# Replacements in a minibinder against galactoside O-acetyltransferase

The target is galactoside O-acetyltransferase.

Target sequence: MNRSSFKKIFNYISYQFTRCAPTNRMRLFGIKRMGYVSIGEHCYIGPNLTITPFGGDYFENNGKNEKLLILKNRVTLGPNVTLLCSMHPEESKLSKIYGKIEAISIEDDVWIGAGAILLGGVQIGHCSIVGAGAVVTKDVPPRTVVAGVPARPIKTLGDCE

Starting binder: MSDREIRTRLRYRIAKRYYPGLTDDEIEAVFREYAKGFAEDYGENLDELIALHREVVREYRAQ

Co-folded model of the target and the binder:
């Protein structure tokens, strides 16, 4: 098994392990072994996390040390969260016009509700809440609650201390 | 079942599901890399983890 194939297999098994391991401790171990993820301390990673392009060959195509998912400290991801770091209409004629791979950044103390979808390139400011099932298409300022499809601000929170 | 055993069985099932063309030697090479991470991060014994992996492989083959 060559080194390139080994890395792809290792990363994909880590991704699938993160999705289906039964405890947060195990899911944290899985996500820390994914080669393009940075994660801080004291996070909760809900089950069935989906990250594109980790379903495919991203590792070979986008630079070895580039981070696509950056989670800071005390982030909570609910179950079934989807992070679309890669948004690409592969075989469509639209691929000549559209398609991007951009990092997602989630700052300290953010709570991403169950089933939320984040598009590539968004930054979720610290102490913010993304409502369950929301589709986040733009950056979220700090201390802001967003909800809906597409997500819109619905409330500003006070200081988290 | 211990967390160590759960982790080991889950990784093996994932490898077989998504990479059915890998030999058990190739799967063990990938698992050895995970085991190094557990030795580094949690102070677990690498030889014991490999022995557990091989036991899981034997159980799978016996089915």
């Amino acid at each position: 098994m060559n080194r390139s194939s080994f890395k792809k297999i290792f990363n994909y098994i880590s991704y699938q392990f993160t999705r289906c391991a039964p405890t947060n401790r195990m899911r944290l171990f899985g996500i820390k072994r994914m080669g393009y993820v940075s994660i801080g301390e004291h996070c909760y990673i809900g089950p069935n996390l989906t990250i594109t392009p980790f379903g495919g060959d991203y590792f070979e195509n986008n630079g070895k040390n580039e981070k696509l998912l950056i989670l800071k400290n005390r982030v909570t991801l609910g179950p079934n969260v989807t992070l679309l770091c890669s948004m690409h209409p592969e075989e469509s004629k639209l691929s000549k016009i559209y398609g991007k791979i951009e990092a997602i950044s989630i700052e300290d103390d953010v709570w991403i509700g169950a089933g939320a979808i984040l598009l590539g390139g968004v930054q979720i400011g610290h102490c913010s809440i993304v409502g369950a099932g929301a589709v986040v298409t733009k950056d979220v300022p700090p201390r802001t609650v967003v909800a809906g499809v597409p997500a819109r601000p619905i409330k500003t929170l006070g200081d988290c201390e | 079942m211990s967390d160590r055993e759960i982790r080991t069985r889950l990784r093996y099932r994932i490898a077989k599901r998504y990479y059915p063309g890998l030999t058990d030697d190739e799967i063990e090479a990938v698992f050895r890399e995970y085991a190094k991470g557990f030795a580094e991060d949690y102070g677990e014994n690498l030889d014991e983890l490999i022995a557990l992996h091989r036991e899981v492989v034997r159980e799978y083959r016996a089915q």

All structures and binding effects described here are computed, and none is measured.

## R7->E, E26->N, Y34->E and Y42->D

In the starting binder, the initial template, R7 in helix 1 lies against target F17 and M26. In helix 2, E26 touches target M1, Y42 meets target R25 and F29, and Y34 contacts and hydrogen-bonds to target F10 and S14 while touching I13.

Computed binding drops sharply, and no reliable complex is predicted. Placing carboxylates against largely nonpolar surfaces is a plausible cause. The template is unchanged.

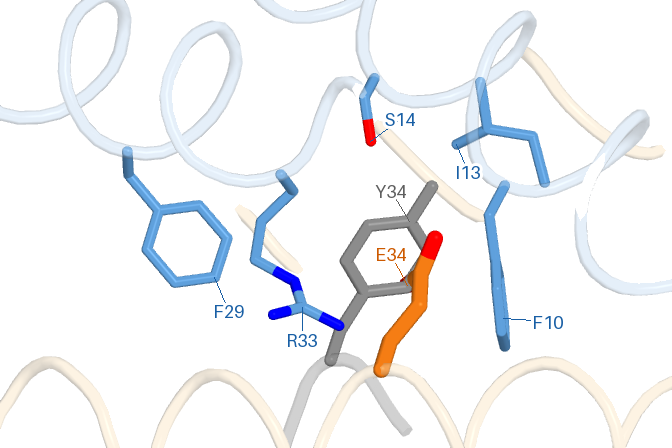
Binder Y34->E near target F10, I13 and S14, with the old side chain gray, the new one orange and target residues blue. The close-ups each come from a single predicted structure, whose polar contacts are dashed; the text counts only contacts that most of the models share.

## Y34->H

This mutant alters only binder Y34, which sits against target F10, I13 and S14, hydrogen-bonding to S14 and the F10 backbone.

It outperforms the template in silico and replaces it. H34 still touches target F10 and I13 and bonds to S14. The smaller ring may fit more easily, but no added contact explains the gain.

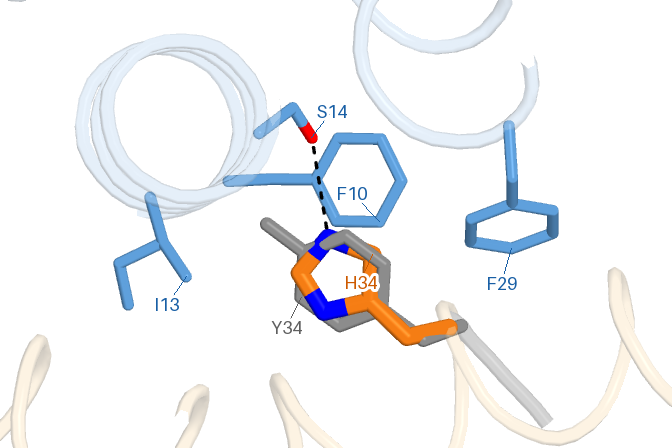
Binder Y34->H beside target F10, I13, S14 and F29.

## R7->Q and D41->H

Binder R7 rests on target F17 and M26, and D41 in helix 2 forms a salt bridge with target R33.

The mutant is inferior by the score and is dropped. Q7 keeps the same neighbors and H34 gains a bond to the target F10 backbone, but H41 makes no lasting contact. The lost salt bridge is the likelier cause, although neither replacement is tested alone.

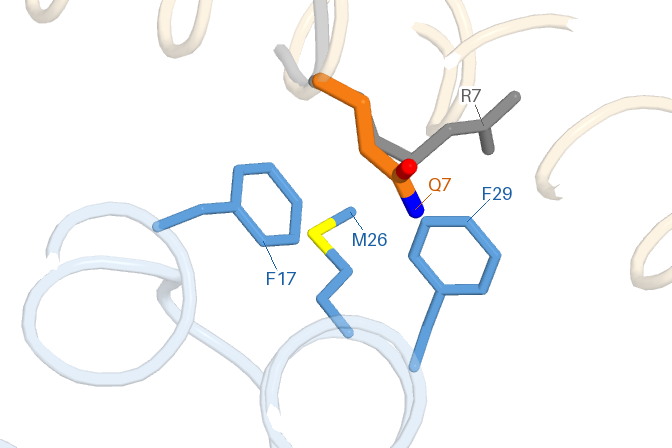
Binder R7->Q near target F17, M26 and F29.

## L10->R and D41->E

Binder L10, in helix 1, fits against target F17, C20 and A21, while D41 pairs with target R33.

Computed binding goes down steeply, so the template stays. E41 forms salt bridges with target K32 and R33, but R10 loses target A21, and binder Y42 leaves target F29 while bonding to the R25 backbone. A charged group in leucine's nonpolar site probably costs more than the new polar contacts return.

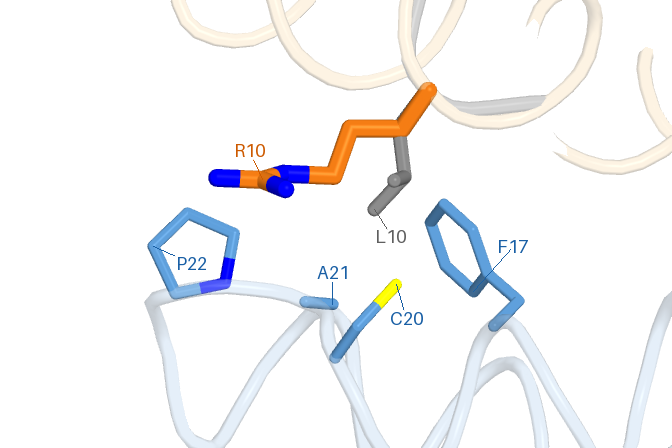
Binder L10->R beside target F17, C20, A21 and P22.

## I14->V, E26->F, A29->E and Y42->F

Binder I14, in helix 1, contacts target I13, Q16 and F17. In helix 2, E26 touches target M1, A29 grazes target F6, and Y42 meets target R25 and F29.

The mutant underperforms badly in silico and is discarded. F26 adds target F6 and I9, E29 reaches F6, F42 keeps its partners, and binder Y18 gains a bond to target Q16. However, V14 falls short of target F17. That gap, or the new charge beside target F6, may outweigh the additions.

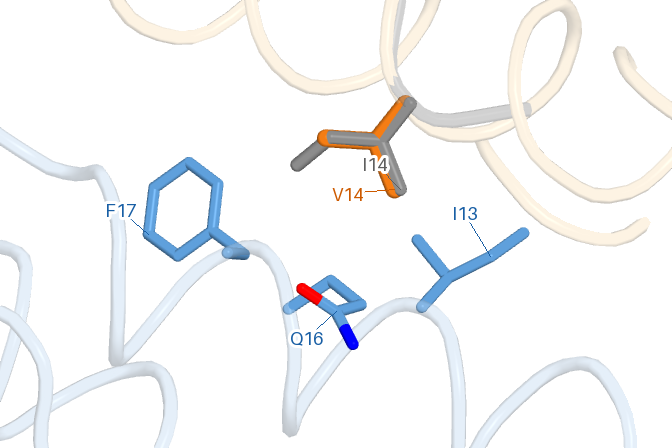
Binder I14->V beside target I13, Q16 and F17.

## R13->K, I14->Y, A29->P and E33->K

Binder R13 has no persistent target contact, whereas I14 sits against target I13, Q16 and F17. A29 skims target F6, and E33 in helix 2 lies on target F6 and F10.

By the score this mutant is far inferior, with no dependable binding mode, and the template stands. Proline may disrupt helix 2, and tyrosine may crowd position 14.

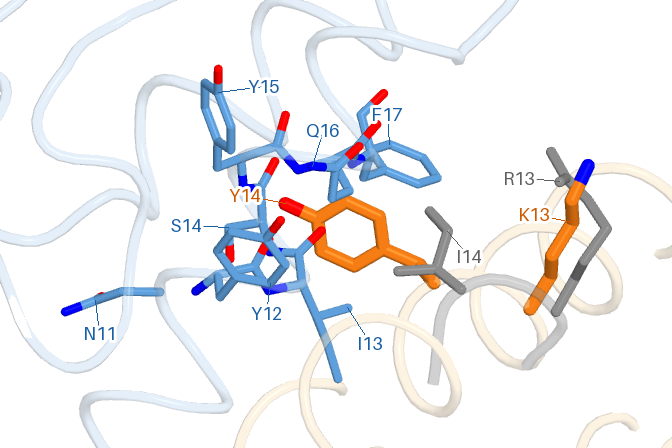
Binder I14->Y and R13->K, overlaid on the template's pose, near target Y12, I13, Q16 and F17.

## L10->I and Y42->W

Binder L10 contacts target F17, C20 and A21, and Y42 contacts target R25 and F29.

Computed binding goes up, and both replacements enter the template. W42 extends to target M26, and binder H34 now reaches target F29. I10 retains only target F17, and binder I6 loses target M26. The broad indole ring may supply the gain, but its effect is not isolated.

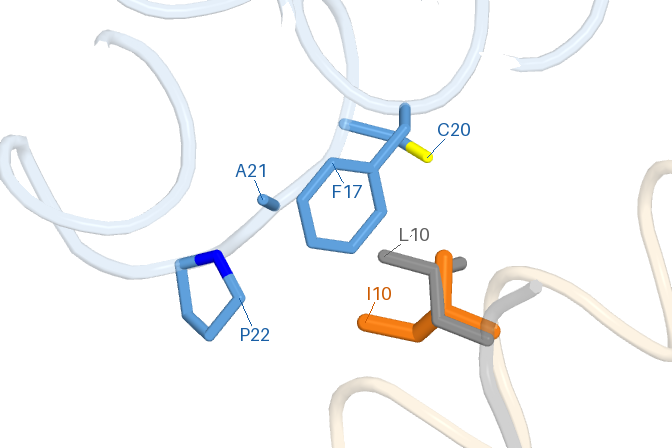
Binder L10->I beside target F17, C20, A21 and P22.

## I6->M and I10->V

In helix 1, binder I6 touches target P22, and I10 touches target F17.

The pair underperforms in silico and is not kept. M6 adds target M26, and V10 still meets F17, so the contacts do not explain the decline. Valine may fill its site less well, or flexible methionine may be costly to hold in place.

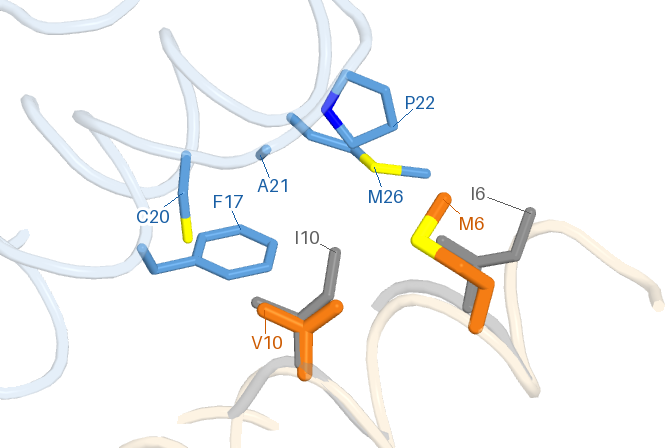
Binder I10->V and I6->M near target F17, C20, P22 and M26.

## R11->K, Y18->H, L22->M and F38->P

In helix 1, binder R11 lies on target F17, and Y18 on target Y12 and Q16. Loop residue L22 touches target I9, and F38 in helix 2 meets target F29.

A large fall in computed binding follows, with no trustworthy placement of the binder. Proline is the leading suspect because it both removes an aromatic ring and interrupts helical hydrogen bonding. The template is retained.

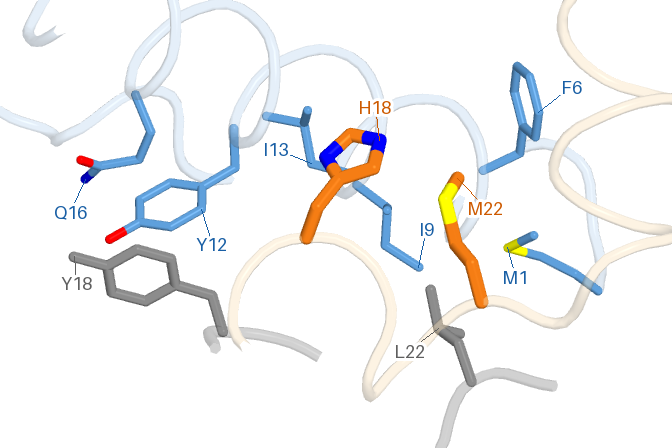
Binder Y18->H and L22->M, superimposed on the template's pose, near target I9, Y12 and Q16.

## D3->N, R11->S, E33->L and D41->S

Binder D3, early in helix 1, touches target M26. R11 lies on target F17, E33 on target F6 and F10, and D41 pairs with target R33.

The result is markedly inferior by the score and is set aside. N3 and L33 keep their neighbors, and binder I6, V30 and H34 gain contacts. However, S11 only brushes target I13 and F17, and S41 has a backbone hydrogen bond with target R25 but no salt bridge. The short serines probably give up useful packing and charge pairing.

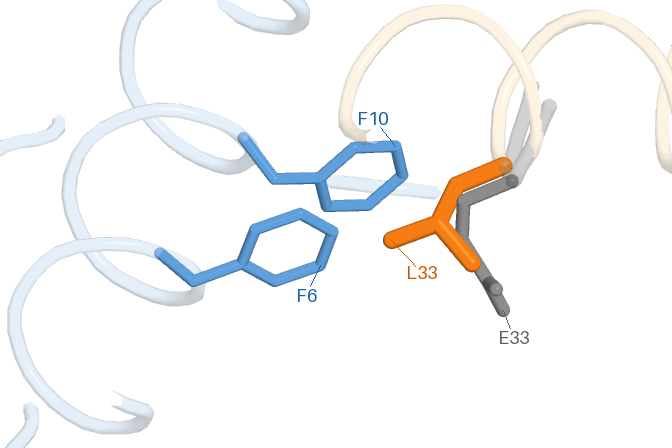
Binder E33->L beside target F6 and F10.

## R7->F, I10->L, R11->Q and L22->K

Binder R7, I10 and R11 all contact target F17, and R7 also meets M26. L22 touches target I9.

This mutant is superior by the score and becomes the template. F7 lies against target F17 and F29, and the restored L10 regains target C20 and A21. Q11 and K22 keep their partners. Elsewhere, binder I6, V30 and D41 gain contacts with target M26, I9 and R25, respectively, while binder Y19 loses target I13 and H34 loses target F29. Better nonpolar packing around target F17 is a reasonable explanation, though no single replacement can be credited.

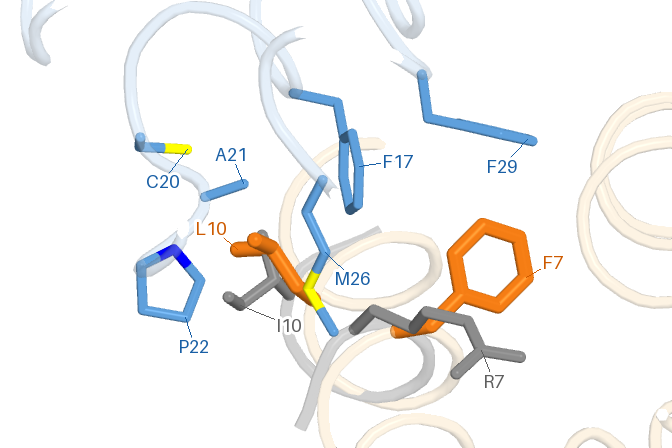
Binder I10->L and R7->F near target F17, C20, A21 and F29.

## H34->F

Binder H34 touches target F10 and I13 and hydrogen-bonds to target S14 and the F10 backbone.

Computed binding is essentially unchanged, and H34 stays. F34 forms neither bond but contacts target F10, I13, S14, F29 and R33, and binder Y19 regains target I13. Wider packing appears to offset the lost hydrogen bonds.

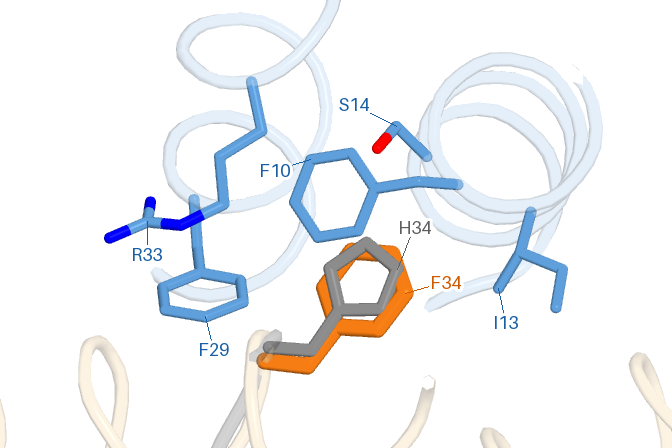
Binder H34->F among target F10, I13, S14, F29 and R33.

## I14->Y, A15->D, F38->W and W42->H

Binder I14 now contacts target I13, Q16, F17 and C20, and A15 grazes target I13. F38 meets target F29, and W42 covers target R25, M26 and F29.

In silico the mutant underperforms severely, yielding no credible complex, and it is dropped. Both mutants carrying Y14 lack a reliable pose, which suggests crowding, but each has other potentially disruptive changes.

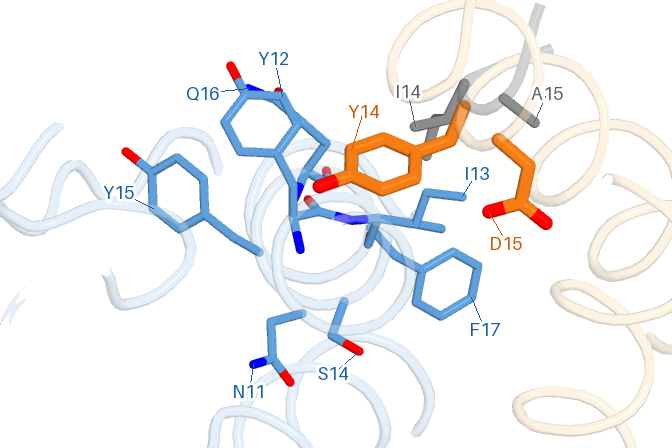
Binder I14->Y and A15->D, overlaid on the template's pose, near target I13, S14, Q16 and F17.

## Q11->R, Y18->L, E33->H and H34->N

Binder Q11 touches target F17, Y18 meets target Y12 and Q16, and E33 lies on target F6 and F10. H34 contacts target F10 and I13 and bonds to S14 and the F10 backbone.

Computed binding goes far down, and the binder's position becomes uncertain, so the template holds. Earlier templates accommodate R11, making the loss of rings at positions 18 and 34, or the change at 33, a likelier cause.

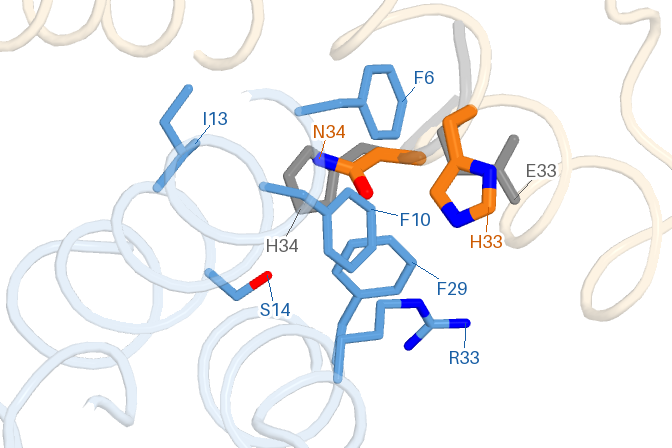
Binder H34->N and E33->H, superimposed on the template's pose, near target F6, F10, I13 and S14.

## Y18->W

Binder Y18 rests against target Y12 and Q16.

The mutant is level with the template by the score and is not adopted. W18 meets the same residues, suggesting that the larger ring fits but adds little.

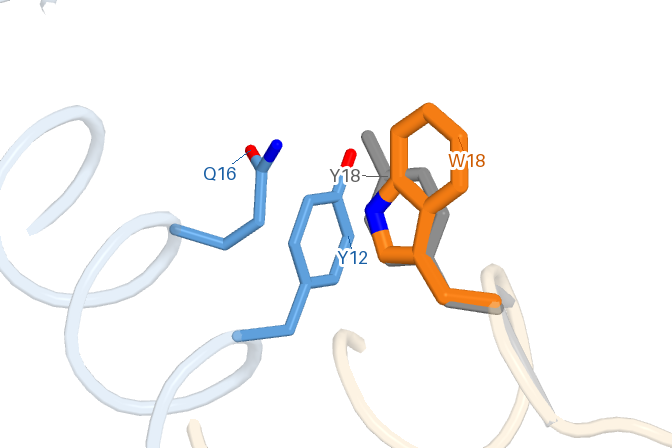
Binder Y18->W beside target Y12 and Q16.

## W42->F

Binder W42 covers target R25, M26 and F29.

The mutant and the template perform comparably in silico, and W42 remains. F42 reaches the same residues, so in this template a smaller hydrophobic ring seems sufficient.

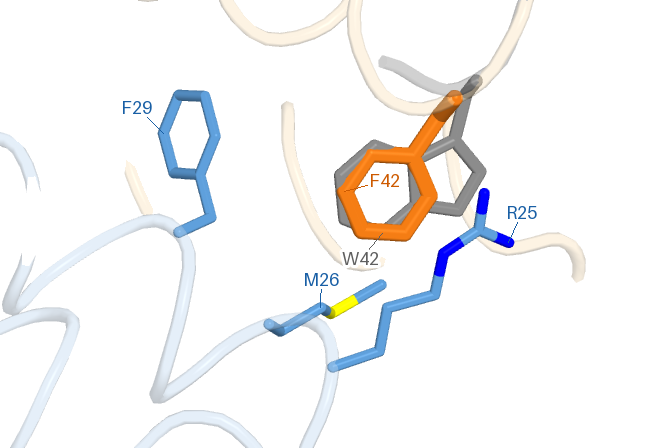
Binder W42->F beside target R25, M26 and F29.

## E33->M

Binder E33 lies on target F6 and F10.

Computed binding hardly moves, and E33 is kept. M33 preserves these contacts, which probably depend on the side chain's carbon atoms more than on its charge.

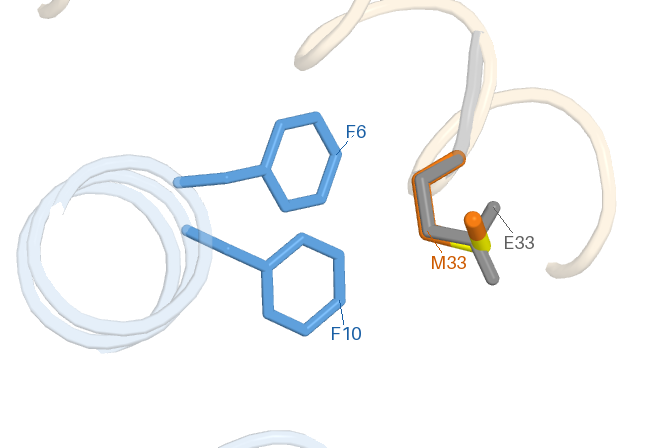
Binder E33->M beside target F6 and F10.

## Final design and target preferences

The best design carries R7->F, R11->Q, L22->K, Y34->H and Y42->W, with position 10 back at leucine. It is far superior to the starting binder by the score, and its interface is predicted with confidence.

Final binder: MSDREIFTRLQYRIAKRYYPGKTDDEIEAVFREHAKGFAEDWGENLDELIALHREVVREYRAQ

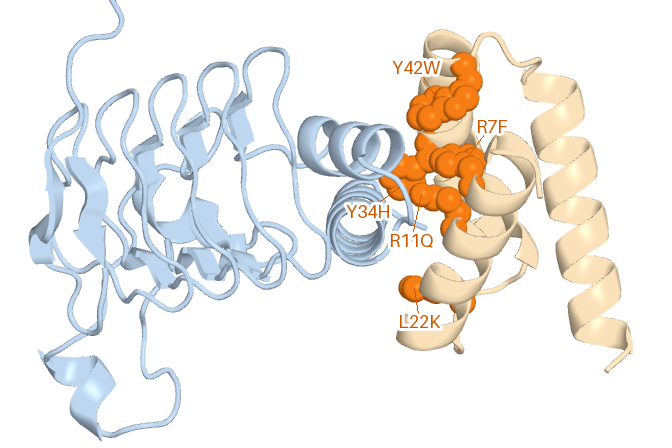
The final complex, with the target pale blue, the binder pale orange and side chains that differ from the start as orange spheres.

The predictions favor nonpolar coverage of target F17 and its neighbors by binder F7, L10 and I14, with Q11 alongside. They also favor rings at binder position 18, against target Y12 and Q16, and at positions 38 and 42, around target F29. Tyrosine and tryptophan are comparable at 18, as are tryptophan and phenylalanine at 42. At position 34, facing target F10, I13 and S14, histidine is preferred to tyrosine, and phenylalanine matches histidine without hydrogen bonds. Position 33 accepts glutamate or methionine against target F6 and F10, and every template keeps D41 paired with target R33.

The predictions disfavor proline within helix 2, arginine or valine at 10, valine or tyrosine at 14, carboxylates in place of interface rings, and loss of the acid at 41. These cautions come from mutants with several replacements, so each is an inference. Additional contacts alone do not ensure better computed binding.